Nanobody substitutions against a plasmid maintenance killer protein

The target is a bacterial plasmid maintenance system killer protein. The site spans its N-terminal segment and neighboring helices.

Target sequence: MIGGFRHKGLDEIHRTGKSRRIGAGHIRKCVRILQLLEAAEQPDDMNIAGFRLHGLQGNPKRWSVRVTGNYRITFGWLGENAWDVDLEDYH

Starting nanobody: QWQLVESGGGLVQAGGSLRLSCTASGFTFSIVSMGWYRQTAGNEREWVAFIFSYGSTMYADSVKGRFTISRDNAKNTVYLQMNSLKPEDTAVYYCAARAYYEVRESYYYIYYWGQGTPVTVSS

In silico complex, binder last:
Amino acid sequence: MIGGFRHKGLDEIHRTGKSRRIGAGHIRKCVRILQLLEAAEQPDDMNIAGFRLHGLQGNPKRWSVRVTGNYRITFGWLGENAWDVDLEDYH
Amino acid sequence: QWQLVESGGGLVQAGGSLRLSCTASGFTFSIVSMGWYRQTAGNEREWVAFIFSYGSTMYADSVKGRFTISRDNAKNTVYLQMNSLKPEDTAVYYCAARAYYEVRESYYYIYYWGQGTPVTVSS
Repeated sequence: MIGGFRHKGLDEIHRTGKSRRIGAGHIRKCVRILQLLEAAEQPDDMNIAGFRLHGLQGNPKRWSVRVTGNYRITFGWLGENAWDVDLEDYH
Repeated sequence: QWQLVESGGGLVQAGGSLRLSCTASGFTFSIVSMGWYRQTAGNEREWVAFIFSYGSTMYADSVKGRFTISRDNAKNTVYLQMNSLKPEDTAVYYCAARAYYEVRESYYYIYYWGQGTPVTVSS
């Protein structure tokens, strides 16, 4: 289950399916990633073809999945929830 | 106050069908995403199905093709149609509403839960 977001655009997408804060070319993939993250019971449930799930170095532990281009959705995990869900530009 | 009341559980033979209902009050139902979860004794709650306020649906792999989630915004009700029931579907089924909150620049959910409705599928 998703517990919360850092990124307002992802929050808008997850609540409404739309956002003007996120480039049109990323919307569909963001919607899909967030829908699957809502259903996830653990981080490894996001190990889905094309998502390129991987753990990030750091404390607390975070994970990353690929949106499109250089953009990633990142999240932490506590209990049954994904926390601090964010949209990051990797360069 | 946010209230969720499940109904429609019971005892059914394997291969049978049940329809669960969850009636909501105390919030604007049409803008709230809803889910069904289930729990067996001594285990964590397991996600079953989810319906977004914008109409998309998702299902756990164990129920795909057998269960259908739907909503009737005029009746403030979410449904779970359960077909081709198996003994493994025996559980207490919970309705959940995903409440949205914005605090400063943080955006988070609180999940409200019904009391649960027991379903028993006999062989």

Every structure and binding effect here is computed, not measured. Numbering runs sequentially along each chain, not by an antibody scheme. Substitutions are always in the nanobody, and each mutant is built on and compared with the working design, the best so far.

In CDR2, Y54 rests on target R15, T16 and G17 and hydrogen-bonds to Q35. In CDR3, Y107 lies along target F5 through K8 and D11. Does Y54R + Y107I improve predicted binding, or is it a liability?

Result: It's a liability. No reliable complex emerges, so lost aromatic packing is only a possible cause.

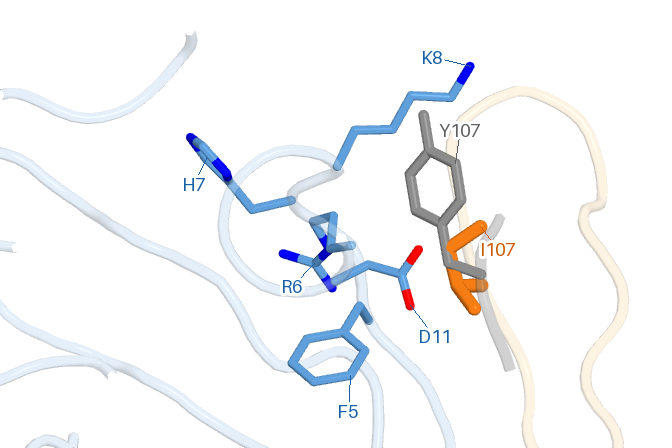
Y107I beside target F5, K8 and D11, with the old side chain gray, the new one orange and target residues blue. Throughout, dashed lines are the polar contacts of just the one model drawn; the text counts only contacts that most of the models share.

In CDR3, R98 hydrogen-bonds to target H14 and forms a salt bridge with E38, while Y100 contacts target D11 and R15. Does R98Y + Y100M retain, exceed or fall short of the working design's predicted binding?

Result: It falls far short, with no dependable placement. Removing the charge that pairs with target E38 may contribute.

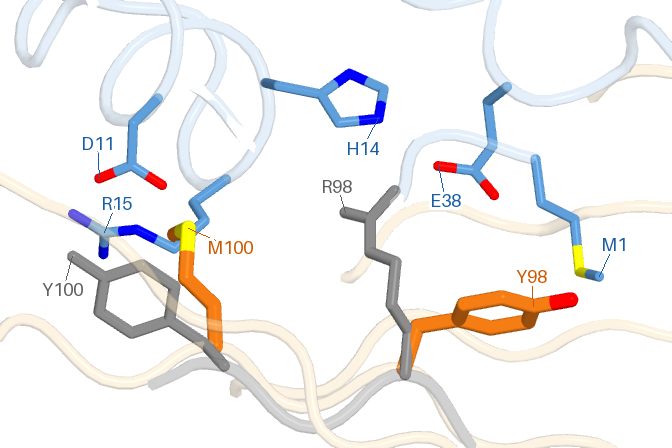
R98Y + Y100M overlaid on the earlier pose, near target D11, H14 and E38.

M58 in CDR2 leans on target Q35, and S106 in CDR3 grazes target F5. Would M58I + S106Y be expected to raise or lower binding?

Result: Raise it, most likely, and both substitutions are kept. I58 still meets target Q35, while Y106 covers target G4, F5 and W83 and hydrogen-bonds to D84. The larger side chain plausibly fills unused surface, though its effect is not isolated.

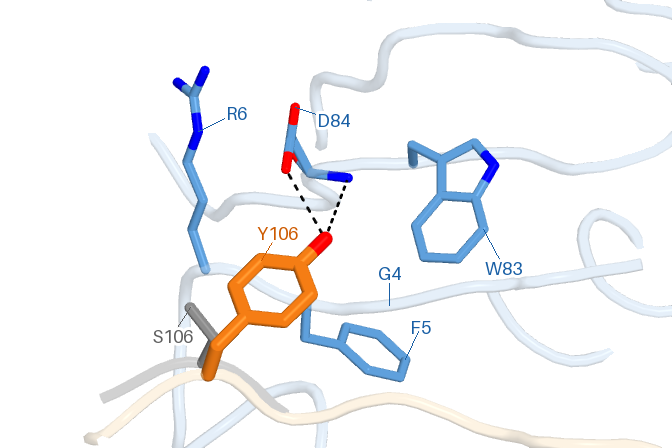
S106Y among target G4, F5, W83 and D84.

F52 in CDR2 sits against target H14 and Q35, and Y106 bonds to target D84. Does F52Y + Y106F help or hurt predicted binding?

Result: It hurts greatly, leaving the binding mode uncertain. The added hydroxyl may crowd one site while the removed one costs hydrogen bonds at the other.

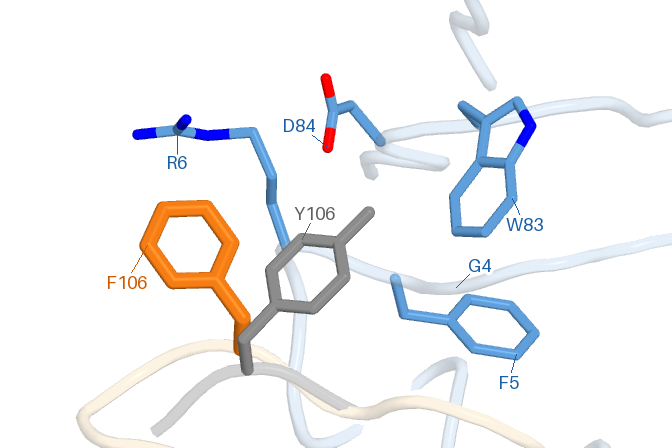
Y106F near target F5, W83 and D84.

Y107 pairs its backbone with target F5 and reaches K8 and D11, while Y108 skims target G3, G4 and W83. Is Y107D + Y108N predicted to match, exceed or trail the working design?

Result: It trails by far. D107 gains a salt bridge to target K8 but sits near D11, and Y100 loses its hold on that target aspartate. Repulsion and lost packing probably outweigh the new bridge.

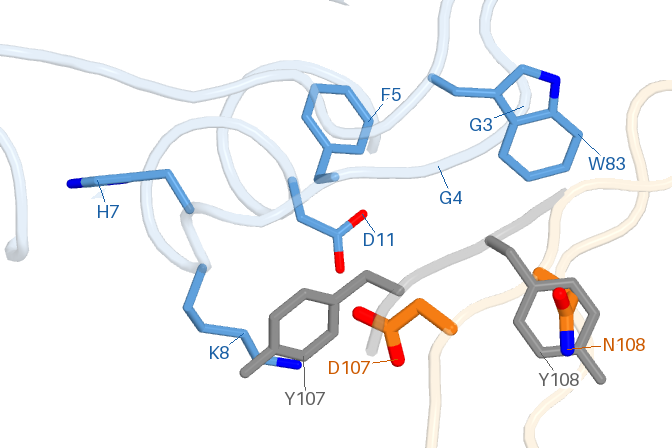
Y107D + Y108N near target G3, K8 and D11.

F52 touches target H14 and Q35, and Y111 in CDR3 hydrogen-bonds to target E38 and the I2 backbone. Would F52H + Y111K be expected to strengthen or weaken binding?

Result: Weaken it. H52 hydrogen-bonds to target H14 and Q35, but K111 keeps only target M1, and Y54 loses its bond to target Q35. The new polar contacts apparently do not repay these losses.

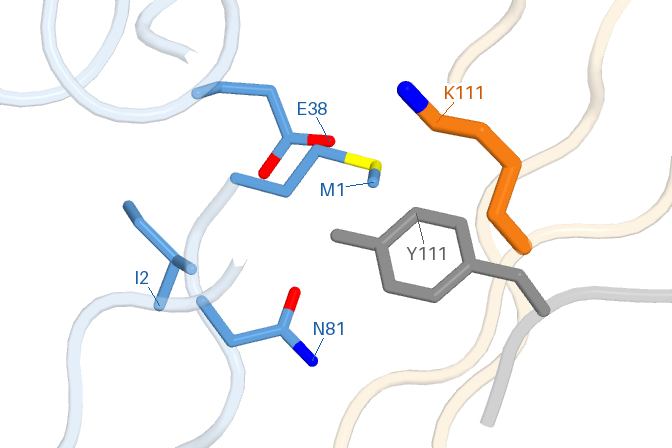
Y111K beside target M1, I2 and E38.

S53 in CDR2 hydrogen-bonds to the target R15 backbone, and Y54 covers target R15 through G17. Is S53D + Y54N a predicted improvement or a liability?

Result: A severe liability, with no trustworthy complex. Aspartate cannot donate a hydrogen bond as serine does, and asparagine offers less surface than tyrosine; either could matter.

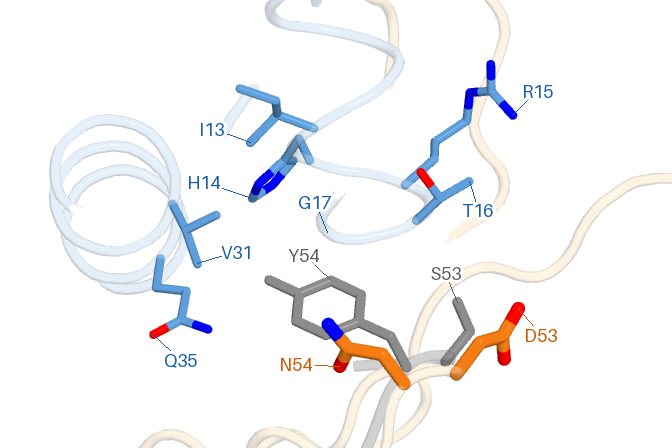
S53D + Y54N overlaid on the earlier pose, near target R15, T16, G17 and Q35.

R98 engages target H14 and E38, while E105 in CDR3 has no lasting contact. Does R98K + E105N retain, exceed or fall short of the working design's modelled binding?

Result: It far exceeds it and becomes the working design. K98 keeps both partners and adds a hydrogen bond to the target I2 backbone, while N105 just brushes target R6. Lysine may fit this spot better, though removing the glutamate could also help.

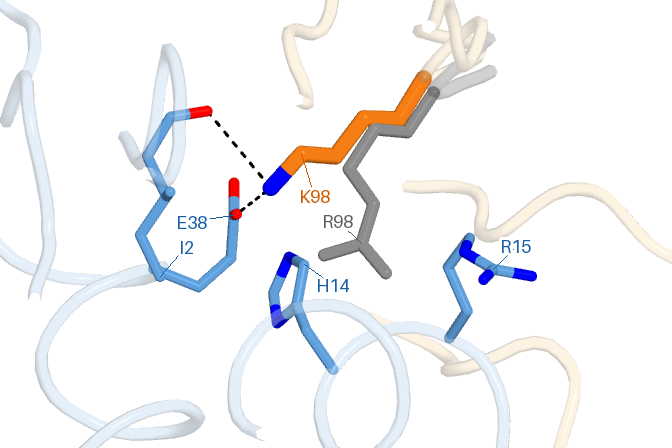
R98K among target I2, H14 and E38.

F50 in CDR2 lies against target E38, and Y108 lightly touches target G3, G4 and W83. Would F50R + Y108L be expected to raise or lower binding?

Result: Lower it sharply. R50 forms a salt bridge with target E38 and L108 stays peripheral, but Y106 loses packing against target G4, F5 and R6. With K98 already pairing with that glutamate, a second cation may add little.

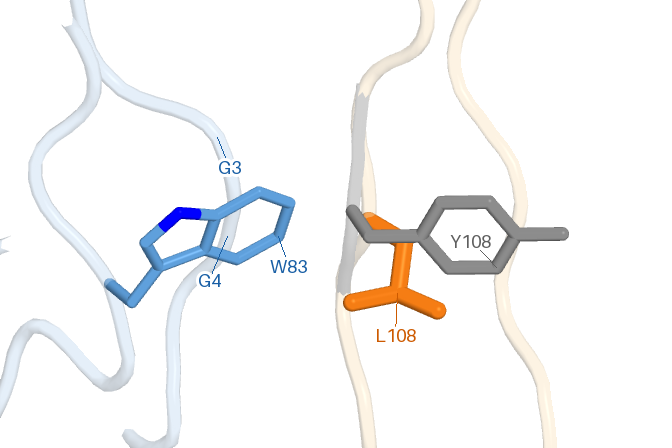
Y108L near target G3, G4 and W83.

F50 contacts target E38. Y109 in CDR3 pairs backbones with target G3, hydrogen-bonds to D11 and nestles against F5, H14 and R15. Does F50K + Y109M improve or impair predicted binding?

Result: It impairs it. K50 bridges to target E38, while M109 keeps the backbone pairing but loses target D11, H14 and R15. An extra salt bridge seems a poor trade for two rings.

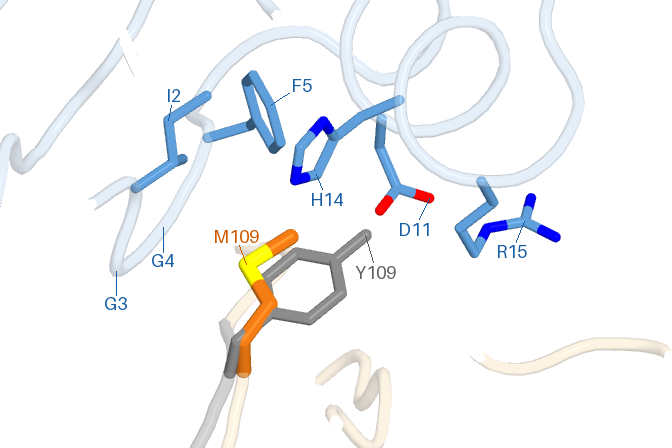
Y109M among target G3, F5, D11 and H14.

K98 links target I2, H14 and E38, and Y108 grazes target G3, G4 and W83. Does K98R + Y108G match, exceed or fall short of the working design's computed binding?

Result: It falls short. R98 lacks the bond to target I2, and Y109 loses its bond to target D11. This fits a preference for lysine, although glycine may also loosen the loop.

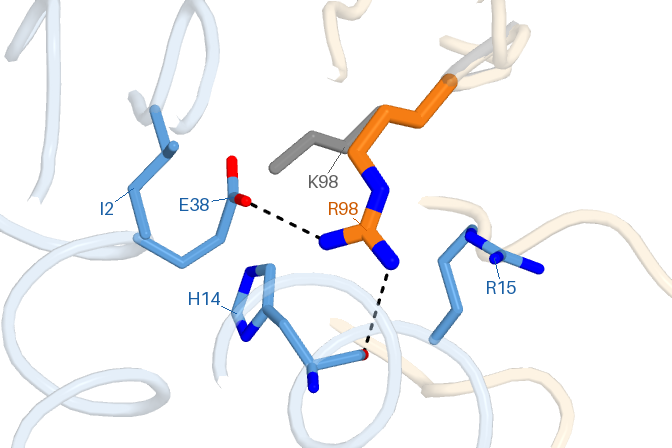
K98R beside target I2, H14 and E38.

Y100 and Y109 each hydrogen-bond to target D11 and press against R15. Would Y100K + Y109N be expected to raise or lower binding?

Result: Neither; predicted binding is about unchanged, and the working design stays. K100 forms a salt bridge with target D11 and contacts H14 and R15, perhaps offsetting the lost rings. N109 keeps the pairing with target G3 and bonds to the I2 backbone.

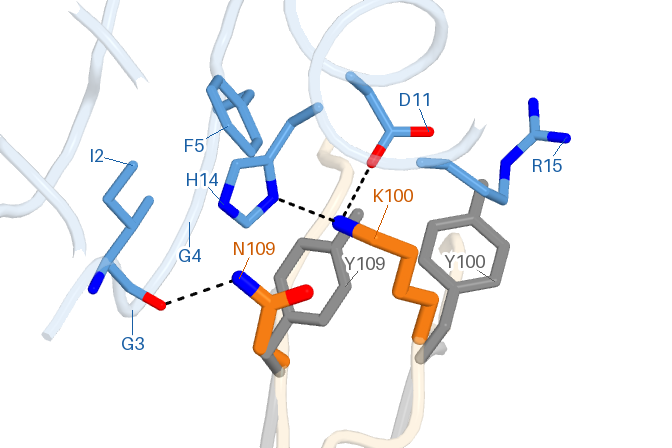
Y100K + Y109N near target I2, G3, D11 and R15.

S53 bonds to the target R15 backbone, and Y109 sits among target F5, H14 and R15. Does S53D + Y109W benefit predicted binding, or is it a liability?

Result: It's a major liability, and no convincing arrangement appears. A carboxylate beside the target backbone, or tryptophan's bulk, might be responsible.

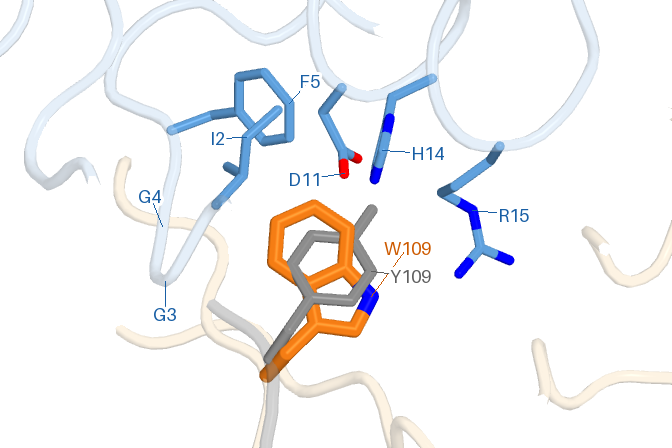
Y109W among target F5, D11, H14 and R15.

Y54 covers target R15 through G17, and Y100 hydrogen-bonds to target D11. Is Y54R + Y100F predicted to equal, surpass or trail the working design?

Result: It trails badly, without a reliable structure. Since position 100 can lose its tyrosine in another mutant, Y54R is the likelier cause.

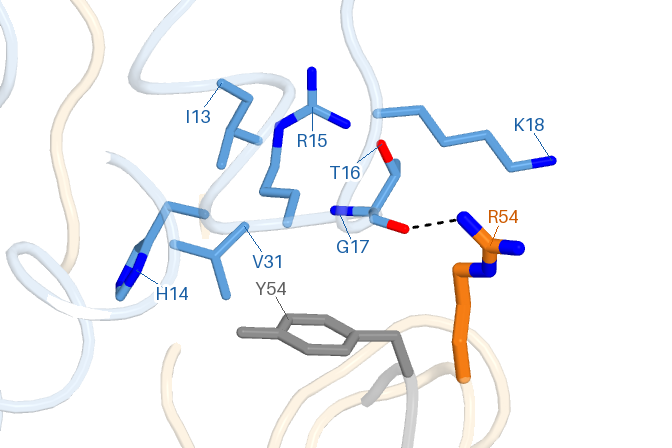
Y54R beside target R15, T16 and G17.

K98 holds target I2, H14 and E38, while Y100 meets target D11 and R15. Would K98H + Y100V be expected to increase or decrease binding?

Result: Decrease it greatly, with the placement unresolved. Histidine, shorter and mostly neutral, probably cannot replace the salt bridge.

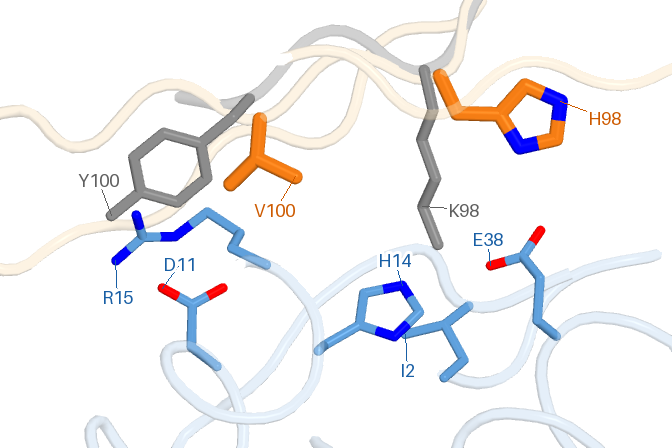
K98H + Y100V overlaid on the earlier pose, near target D11, H14 and E38.

Y54 spans target R15 through G17, and Y107 runs along target F5 through K8. Does Y54N + Y107F help or harm modelled binding?

Result: It harms it severely, yielding no credible complex. F107 keeps a ring, so suspicion falls more on Y54N.

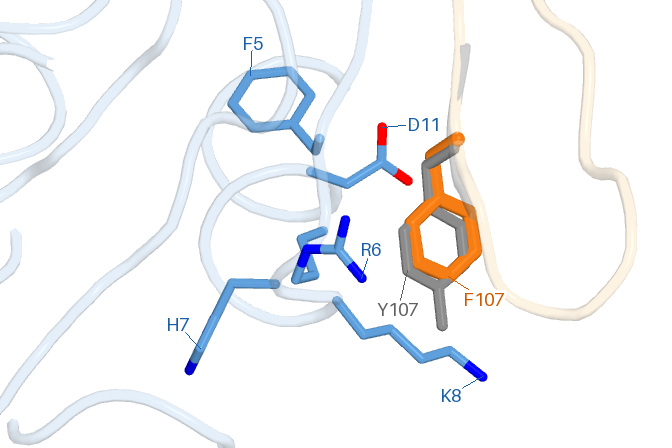
Y107F along target F5, R6, H7 and K8.

Y100 hydrogen-bonds to target D11, which Y107 also touches while pairing with the target F5 backbone. Does Y100S + Y107R retain, exceed or fall short of the working design's predicted binding?

Result: It exceeds it, and both substitutions carry forward. S100 makes no stable contact, but R107 forms a salt bridge with target D11 and lies against R15 despite their like charges. Y108 now settles on target W83. The small serine may make room for the arginine.

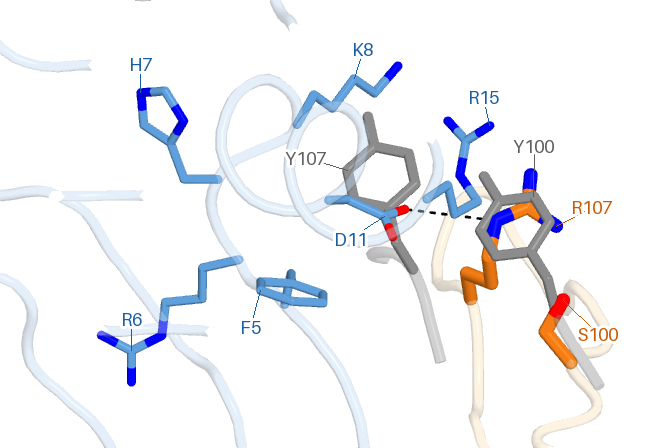
Y100S + Y107R near target F5, D11 and R15.

Y54 now rests on target T16 and G17 and bonds to Q35, while I110 in CDR3 brushes target M1. Would Y54R + I110V be expected to raise or lower binding?

Result: Lower it steeply. No dependable contacts are available to explain this, but the mildness of I110V points toward Y54R.

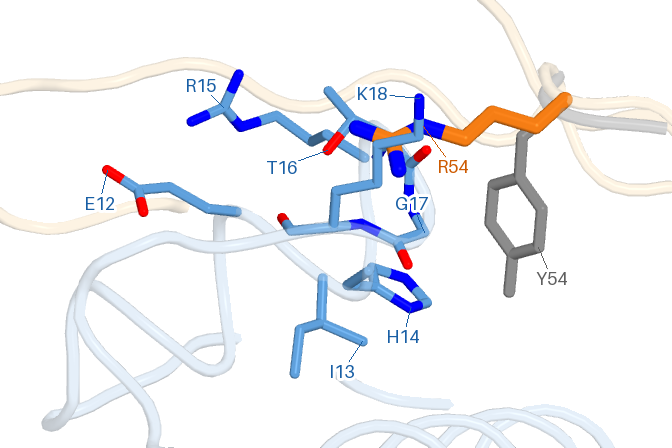
Y54R overlaid on the earlier pose, near target R15, T16 and G17.

The best design carries M58I + R98K + Y100S + E105N + S106Y + Y107R and is predicted to bind far better than the start.

Final sequence: QWQLVESGGGLVQAGGSLRLSCTASGFTFSIVSMGWYRQTAGNEREWVAFIFSYGSTIYADSVKGRFTISRDNAKNTVYLQMNSLKPEDTAVYYCAAKASYEVRNYRYYIYYWGQGTPVTVSS

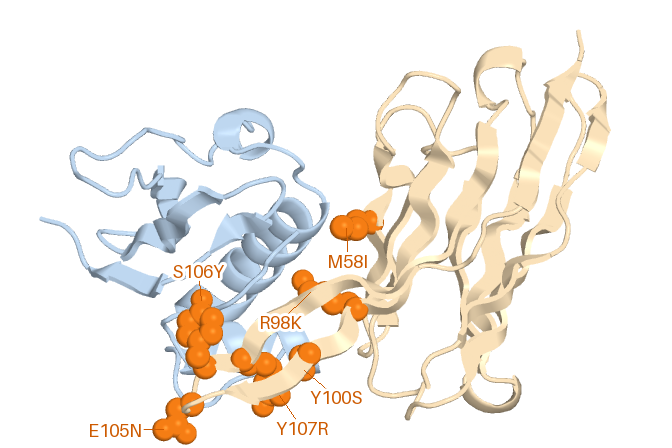
The final complex, with the target pale blue, the nanobody pale orange and side chains that differ from the start as orange spheres.

Because substitutions come in pairs, preferences at single positions remain inferences. The predictions favor a cation at each of two target acids: K98 at target E38, and R107, accompanied by a small residue at 100, at target D11. They also favor aromatic side chains, with F50 and F52 over target E38 and Q35, Y54 on target T16 and G17, Y106 reaching target W83 and D84, and Y111 between target M1 and E38. Nanobody S53 and position 109 supply hydrogen bonds to the target backbone; tyrosine suits 109, though asparagine is tolerated alongside K100.

The predictions disfavor replacing nanobody Y54 with arginine or asparagine, removing the charge at 98, placing aspartate at 53 or 107, and adding a cation at 50. A new salt bridge does not ensure better predicted binding when packing is lost along with it.